# Tuning a minibinder against an Acidobacteriota tetratricopeptide repeat protein

Target sequence: MFELKRLSMSAIPAALARAERYRLLNEPEEAQSICEDILHVDPSNRDAIVTLILALTDAFPRGAGNAVSRAQEYVAKLGSEYERSYYAGIVAERRARALLDRGGPGRALPAGDWLREAMRAFERAEAVKPVDNDDALLRWNACVRLFQHHPELMVTDEERTAPLMLE

Starting minibinder, 69 residues: LKLTAAERRELAAIYEASRARRLQIMQDFWNQGRDEPDDPEYVAAMEQAEADLLEAVRALVRRVRRREQ

A model of the two together, with the target as the first chain:
């Protein structure tokens, strides 16, 4: 029976750099494994939490079972309201993009719902942002452009139910 | 059709609940590794959520019309 070994605290900066490199190489499962080793010995390491969230979102197009719920769990562990809001937006946006990338009928309603959730999260992040940090604004604009490229996402519940109010 | 302020808040809550339900359905299927938008069980669940939304709005409309009589 093989057992996991503990990473030394002094090795964390190098391990984090390797995890980030595995993400760039499109090997997110390897990045996830390293981030788990970091978080086992340093559970509040912000950079490892962020890298793990991003690695989990890289798996969304592949349909990785618990990746969404795990990413959301780690977002909740981020220390500032700005980070929790911003990365909640990233998770929601990447869910929407994964649905759109698959294509096929029936993607518009769920993709639109997730994209609107992302935009709400980016608005929350903008309200509490650090000075001179426009990252949430950039993501808001990316979401707007995605709606422009997919106008079928714009249909709302109010529009769908409006005829009932006119009778 | 004229809604009171309380009725407008109720309508907003109906929309919020419907959106929350659809997001929960999507999350539940996704967590099972079922992420095809045309999955028949997923489509049926989403159609039921829409039917429930329409019925909630109709029920509100019926109450408003009875109030106006």
């Amino acid at each position: 029976m093989f057992e996991l070994k503990r990473l030394s605290m002094s090795a964390i900066p190098a391990a984090l750099a390797r995890a980030e490199r595995y993400r760039l190489l499109n090997e997110p499962e390897e990045a996830q494994s390293i981030c788990e080793d970091i978080l086992h010995v340093d559970p509040s390491n912000r950079d490892a939490i962020v890298t793990l969230i991003l690695a989990l979102t890289d798996a969304f197009p592949r349909g990785a079972g618990n990746a969404v719920s795990r990413a959301q769990e780690y977002v909740a562990k981020l220390g500032s309201e700005y980070e929790r809001s911003y990365y909640a937006g990233i998770v929601a946006e990447r869910r929407a993009r994964a649905l759109l990338d698959r294509g096929g009928p029936g993607r518009a309603l769920p993709a639109g719902d997730w994209l609107r959730e992302a935009m709400r999260a980016f608005e929350r992040a903008e309200a509490v942002k650090p000075v001179d940090n426009d990252d949430a604004l950039l993501r808001w604009n990316a979401c707007v452009r995605l709606f422009q490229h997919h106008p079928e996402l714009m249909v709302t519940d109010e529009e769908r139910t409006a005829p009932l109010m006119l009778e | 059709l004229k809604l009171t302020a309380a009725e407008r808040r109720e309508l907003a809550a109906i929309y919020e609940a419907s959106r929350a339900r659809r997001l929960q359905i999507m999350q539940d299927f996704w967590n099972q590794g079922r992420d095809e938008p045309d999955d028949p069980e997923y489509v049926a669940a989403m159609e039921q959520a829409e039917a429930d939304l329409l019925e909630a709005v109709r029920a509100l409309v019926r109450r408003v019309r009875r109030r106006e009589q």

The binder met this tetratricopeptide repeat protein with two helices and the loop between them. Helix 1 ran from the target's Asp157 and Thr161, past Asp113 and Trp114, to Phe60 and Val68. The loop lay against the target's Arg102 and Arg107, while helix 2 covered its Arg160, Thr161, Leu164 and Met165.

All structures and outcomes here were computed, and no affinity was measured. Each design added mutations to the baseline, meaning the best binder up to that point.

## N31H + D35L + V61N

This design ranked lower than the starting binder and had no reliable pose. The binder's Asp35 had formed a salt bridge with target Arg102, which leucine cannot make, and its Val61 had packed on target Met165, a poorer setting for polar asparagine. Either loss could have mattered; Asn31 had only grazed the target.

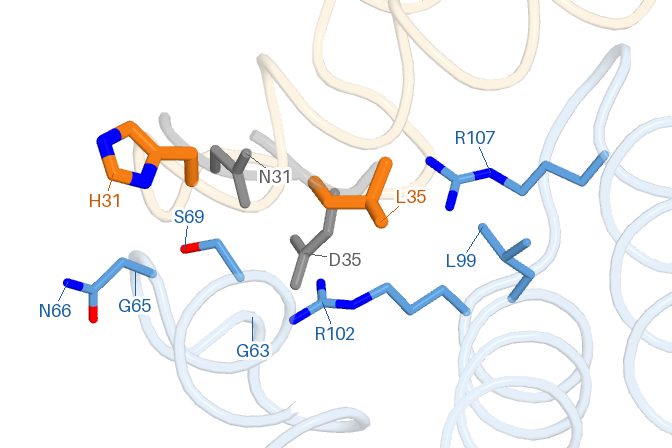
D35L and N31H near target Gly65, Ser69 and Arg102, with old side chains in gray, new ones in orange and target residues in blue. The close-ups each come from a single predicted structure, whose polar contacts are dashed; some don't hold up in repeat predictions, and the text doesn't count them.

## R22G + P37D

Predicted binding was weaker, and the pose was uncertain. The binder's Arg22 had bridged target Asp113 and Asp157 while packing on Leu109. Glycine offers no side chain and tends to loosen helices, a plausible cause, although the binder also gave up Pro37, which had rested on target Arg107.

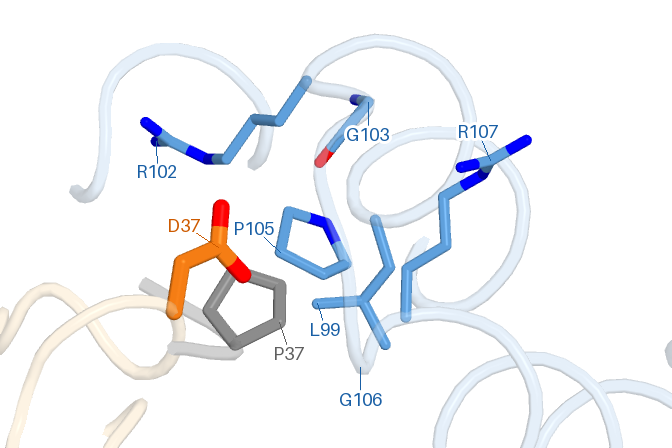
P37D laid onto the earlier pose, near target Arg102, Pro105 and Arg107.

## Y15F + R19V

The ranking was about unchanged. The binder's Phe15 kept tyrosine's packing on target Asp157, Glu158 and Thr161 but lost the hydrogen bond to Thr161. Its Val19 touched target Asp113 as arginine had, and its Ser18 gained a hydrogen bond to target Asp157. Neither the hydroxyl nor the charge seemed essential, and the baseline stood.

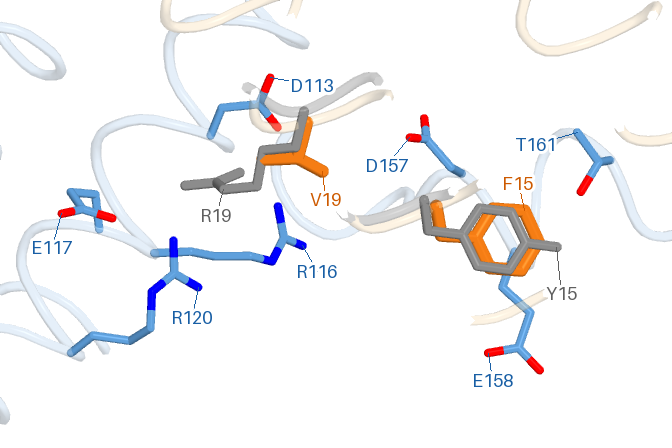
Y15F and R19V beside target Asp113, Asp157, Glu158 and Thr161.

## S18R + Y42V + L53R

This combination underperformed badly in silico and could not be placed with confidence. The binder's Ser18 and Tyr42 had made only marginal contact, but its Leu53 had packed on target Asp157 and Thr161. Two long, positive side chains may have crowded that patch and repelled the target's nearby Arg160.

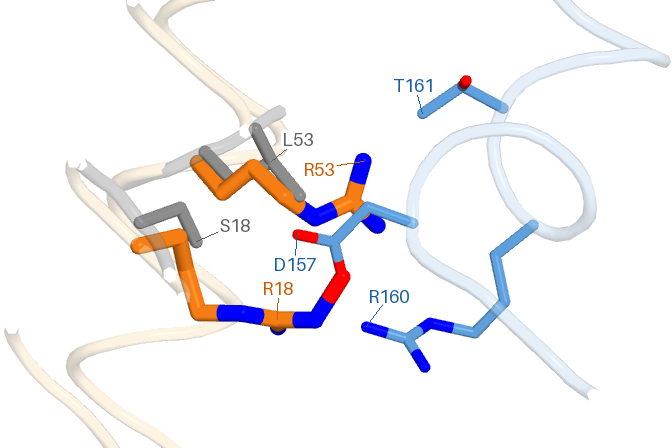
L53R and S18R near target Asp157, Arg160 and Thr161.

## Y15F + L54F

Predicted binding held roughly level, so neither mutation was kept. The binder's Phe15 again packed without the hydrogen bond. In helix 2, Leu54 had hardly reached the target, whereas the larger Phe54 lay against target Arg160, Thr161 and Leu164. That extra contact brought no net gain here.

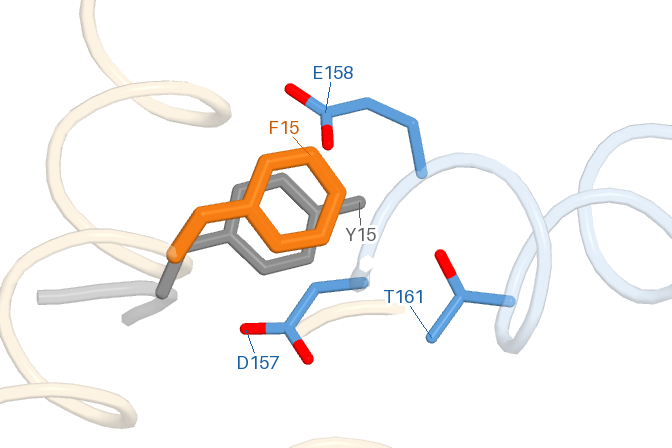
Y15F against target Asp157, Glu158 and Thr161.

## L1V + L54V

This design ranked alongside the baseline without replacing it. The binder's Val1 kept the contact with target Met165, added a backbone hydrogen bond to it and reached Glu167. Its Val54 packed on target Leu164. Both positions appeared to tolerate a smaller hydrophobic residue.

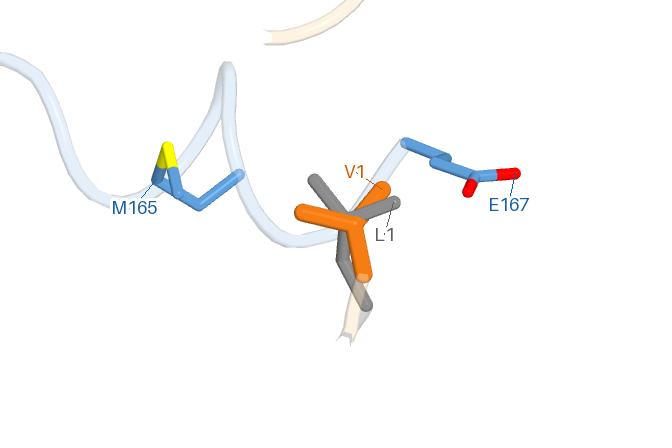
L1V near target Met165 and Glu167, with the old binder laid onto the new pose.

## Y15F + Q27A + N31D

The design ranked lower, with no dependable pose. Y15F had been tolerated twice, which pointed toward the other mutations. Yet the binder's Gln27 had only brushed target Gln72 and Arg95, and its Asn31 target Gly65 and Ser69, so the old contacts did not explain the drop.

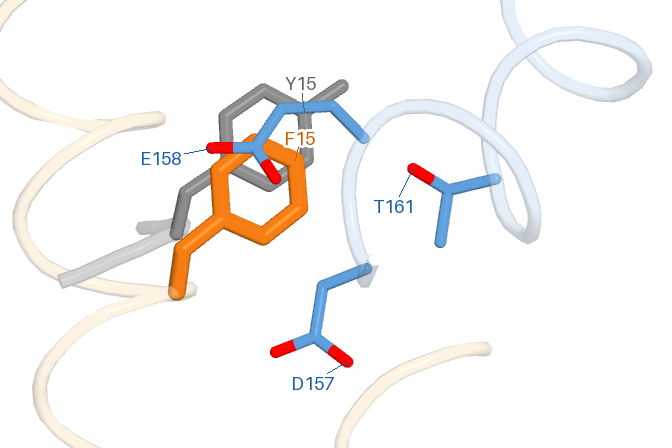
Y15F near target Asp157, Glu158 and Thr161.

## W30Y + E36T + P37K

Predicted binding weakened, and no clear pose emerged. The binder lost Trp30's broad ring against target Phe60 and Val68, along with Glu36's salt bridge to target Arg102. Lysine also brought positive charge where Pro37 had touched target Arg107. Any of these could have contributed.

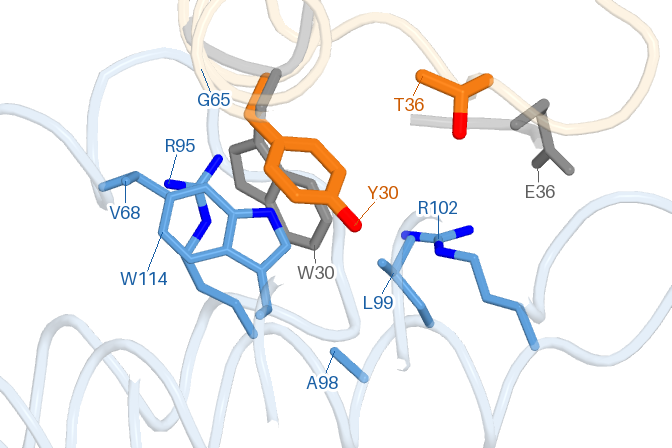
W30Y and E36T laid onto the earlier pose, near target Val68, Arg95 and Arg102.

## Y15F + R19V + M26D

This design ranked far higher and became the baseline, carrying all three mutations forward. Because Y15F + R19V alone had been neutral, the gain could be traced to M26D in this background.

The binder's Met26 had simply packed on target Trp114. Asp26 instead formed a salt bridge with target Arg95, hydrogen-bonded to Trp114 and touched Leu99. A carboxylate can accept bonds from both arginine and the tryptophan ring NH, so this hydrophobic-looking spot apparently held polar partners that methionine had left unused. The binder's Gln27 also gained packing on target Val68, and its Glu36 a backbone hydrogen bond to target Arg107.

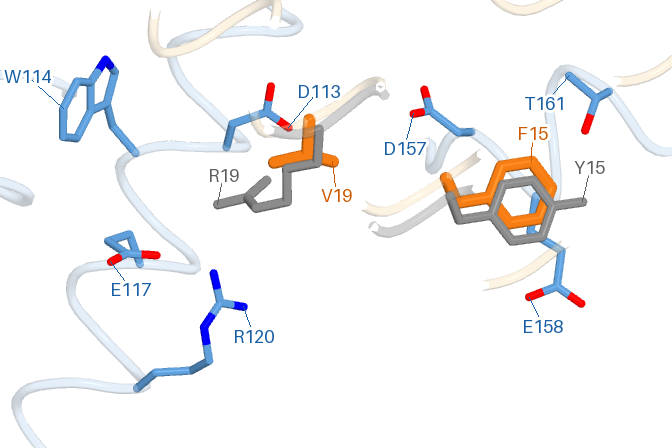
Y15F and R19V near target Asp113, Asp157, Glu158 and Thr161.

## F15R + D35K

Against the new baseline, predicted binding was much weaker. The binder's Arg15 hydrogen-bonded to target Thr161 but no longer packed on it. Its Lys35 made hydrogen bonds involving backbone at target Arg62 and Arg102, yet lost Asp35's salt bridge to Arg102. Reversing the charge beside that arginine probably added to any cost of losing the ring.

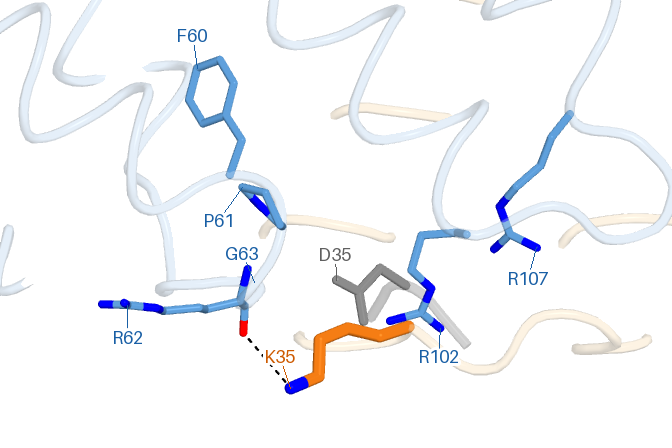
D35K near target Arg62, Arg102 and Arg107.

## D26W + W30R + R58K

The ranking fell steeply, and the pose became unreliable. Bulky tryptophan could not reproduce the salt bridge from binder Asp26 to target Arg95. Arginine replaced binder Trp30, which had packed among target Phe60, Pro61, Gly63, Val68 and Arg95, likely setting like charges together. R58K, beside target Leu164, was chemically milder but was not tested alone.

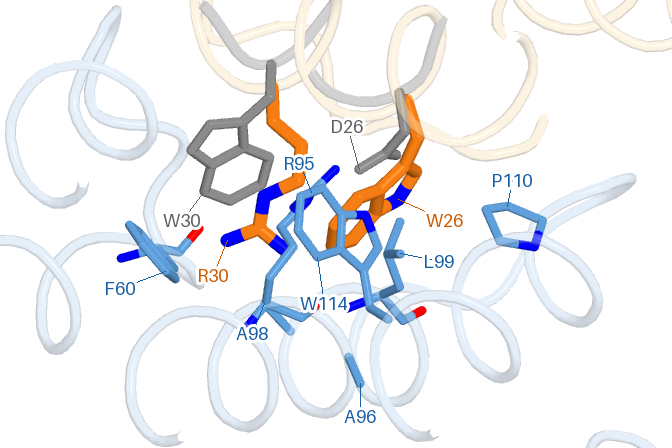
W30R and D26W laid onto the earlier pose, near target Phe60, Arg95, Leu99 and Trp114.

## F15R + Q27V + P37H

This design underperformed the baseline in silico. The binder's Arg15 again traded packing on target Thr161 for a hydrogen bond. Its Val27 touched target Trp114, giving up glutamine's contacts with Val68 and Gln72, and its Ser18 lost the bond to target Asp157. The binder's His37 reached target Gly104 and the Arg102 backbone, evidently without making up the difference.

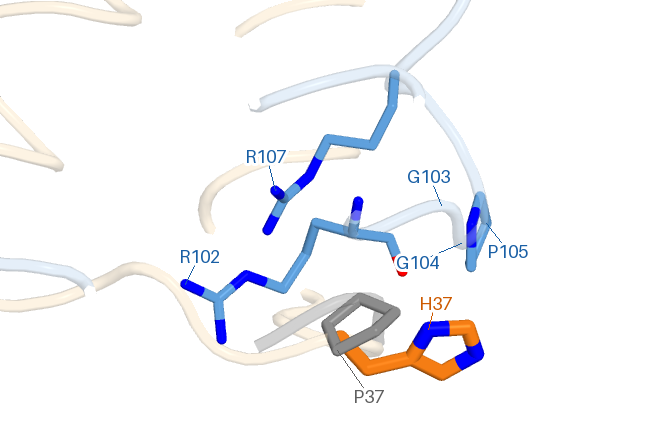
P37H beside target Arg102, Gly103, Gly104 and Pro105.

## V19Q + Q27S + W30F

The result was a lower ranking. The binder's Gln19 still touched target Asp113, but its Ser27 was too short to retain glutamine's contacts, and its Phe30 kept most of tryptophan's neighbors while losing target Pro61. The bond from binder Ser18 to target Asp157 also disappeared. Shrinking two neighboring side chains may have left the region around target Val68 underfilled.

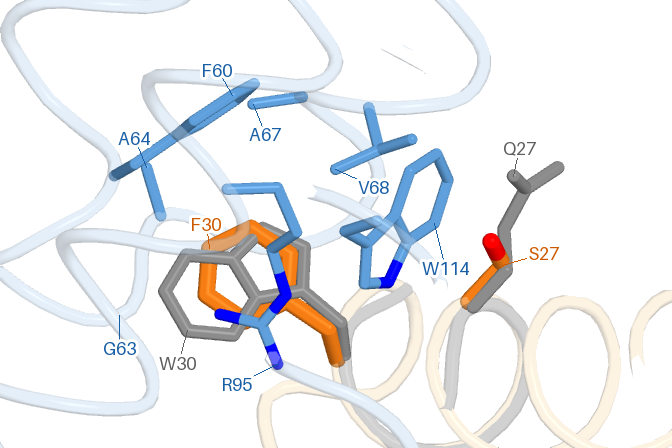
W30F and Q27S near target Phe60, Val68, Arg95 and Trp114.

## F15R + P37W + V43Y

Predicted binding dropped sharply. This happened even though the binder's Arg15 formed a salt bridge with target Glu158 and its Trp37 packed on target Arg102 and Gly103. The binder lost Phe15's packing on target Thr161 and Val43's on target Pro105, with Tyr43 finding no stable partner. Replacing proline may also have loosened the binder's loop.

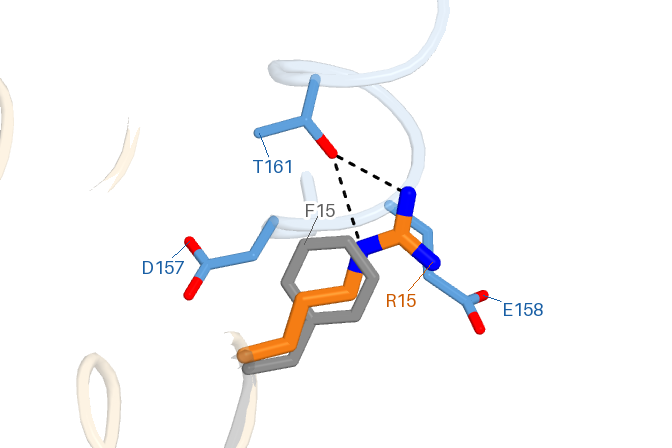
F15R beside target Asp157, Glu158 and Thr161.

## F15R + Q27T + L54F

This design ranked about even with the baseline, which stayed in place. The binder's Phe54 spread over target Arg160, Thr161 and Leu164, while its Thr27 made only glancing contact. Its Arg15 once more lacked packing on target Thr161, and the contacts from binder Ser18 to target Asp157 and binder Arg22 to target Leu109 were lost. Gains and losses may have canceled.

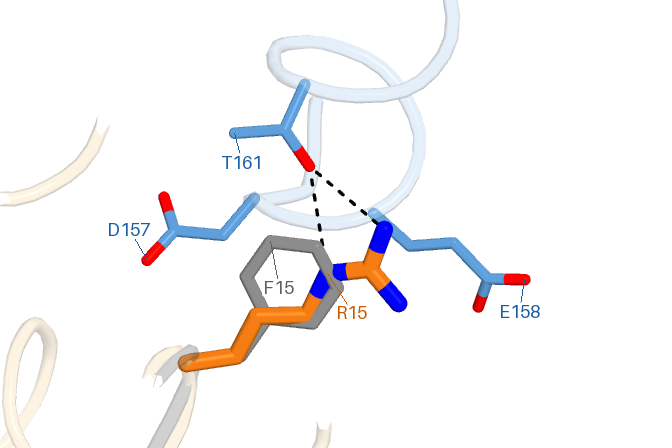
F15R against target Asp157, Glu158 and Thr161.

## L1M + L11I + R22L

The design ranked far lower and yielded no trustworthy pose. L1M and L11I were conservative swaps near target Met165. R22L removed the salt bridges to target Asp113 and Asp157, making it the likeliest cause. This echoed the design containing R22G, though neither isolated the position.

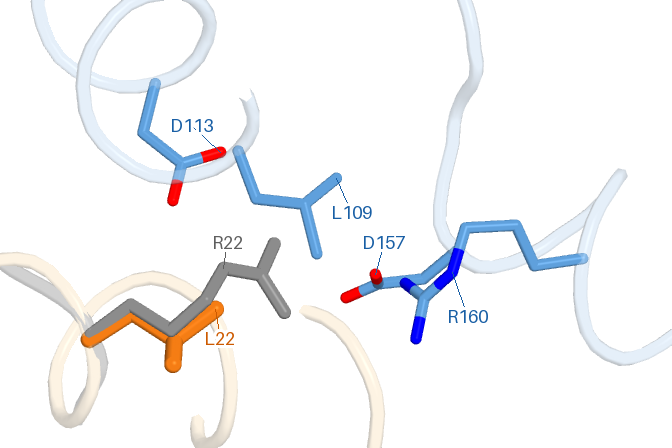
R22L laid onto the earlier pose, near target Leu109, Asp113, Asp157 and Arg160.

## Q27T + L54F

This pair outperformed the baseline in silico, and both mutations were kept. The binder's Phe54 packed on target Arg160, Thr161 and Leu164, where leucine had made little contact. Its Thr27 gave up glutamine's contacts with target Val68 and Gln72 and only skimmed Trp114.

The added packing was an appealing explanation, but L54F had brought no gain in an earlier background, so neither mutation could be credited alone. The same pair had merely tied when F15R accompanied it, indicating that phenylalanine suited binder position 15 better than arginine.

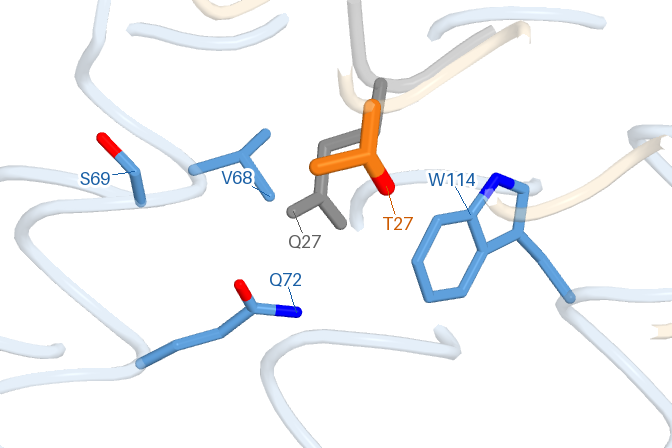
Q27T near target Val68, Ser69, Gln72 and Trp114.

## The resulting binder

The best design overall was Y15F + R19V + M26D + Q27T + L54F. It ranked far higher than the start and had a confidently predicted interface.

Final sequence: LKLTAAERRELAAIFEASVARRLQIDTDFWNQGRDEPDDPEYVAAMEQAEADLFEAVRALVRRVRRREQ

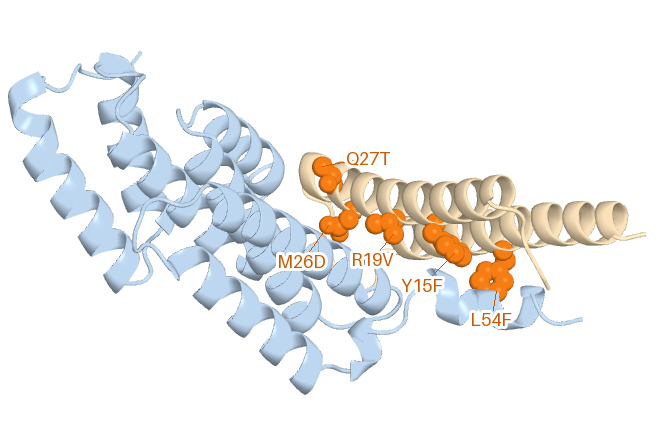
The final complex, with the target in pale blue, the binder in pale orange and side chains that differ from the start as orange spheres.

## What this target wants from a binder

The predictions most clearly favored aspartate at binder position 26, paired with target Arg95 and Trp114. They also supported keeping the binder's Arg22 between target Asp113 and Asp157, its Trp30 against target Phe60 and Val68, and its Asp35 beside target Arg102, although those positions were only changed alongside others.

Along the target's Asp157 to Met165 stretch, the predictions favored packing: an aromatic ring at binder position 15 and hydrophobic side chains at 53, 57 and 61, with Phe54 helping in combination with Thr27. Binder positions 1 and 19 tolerated valine.

Designs fared worse in silico when they removed the salt bridges at binder positions 22, 26 or 35, replaced Trp30 or Pro37, or put positive charge near the target's Arg95, Arg102, Arg107 or Arg160. Extra hydrogen bonds or salt bridges did not by themselves ensure stronger predicted binding.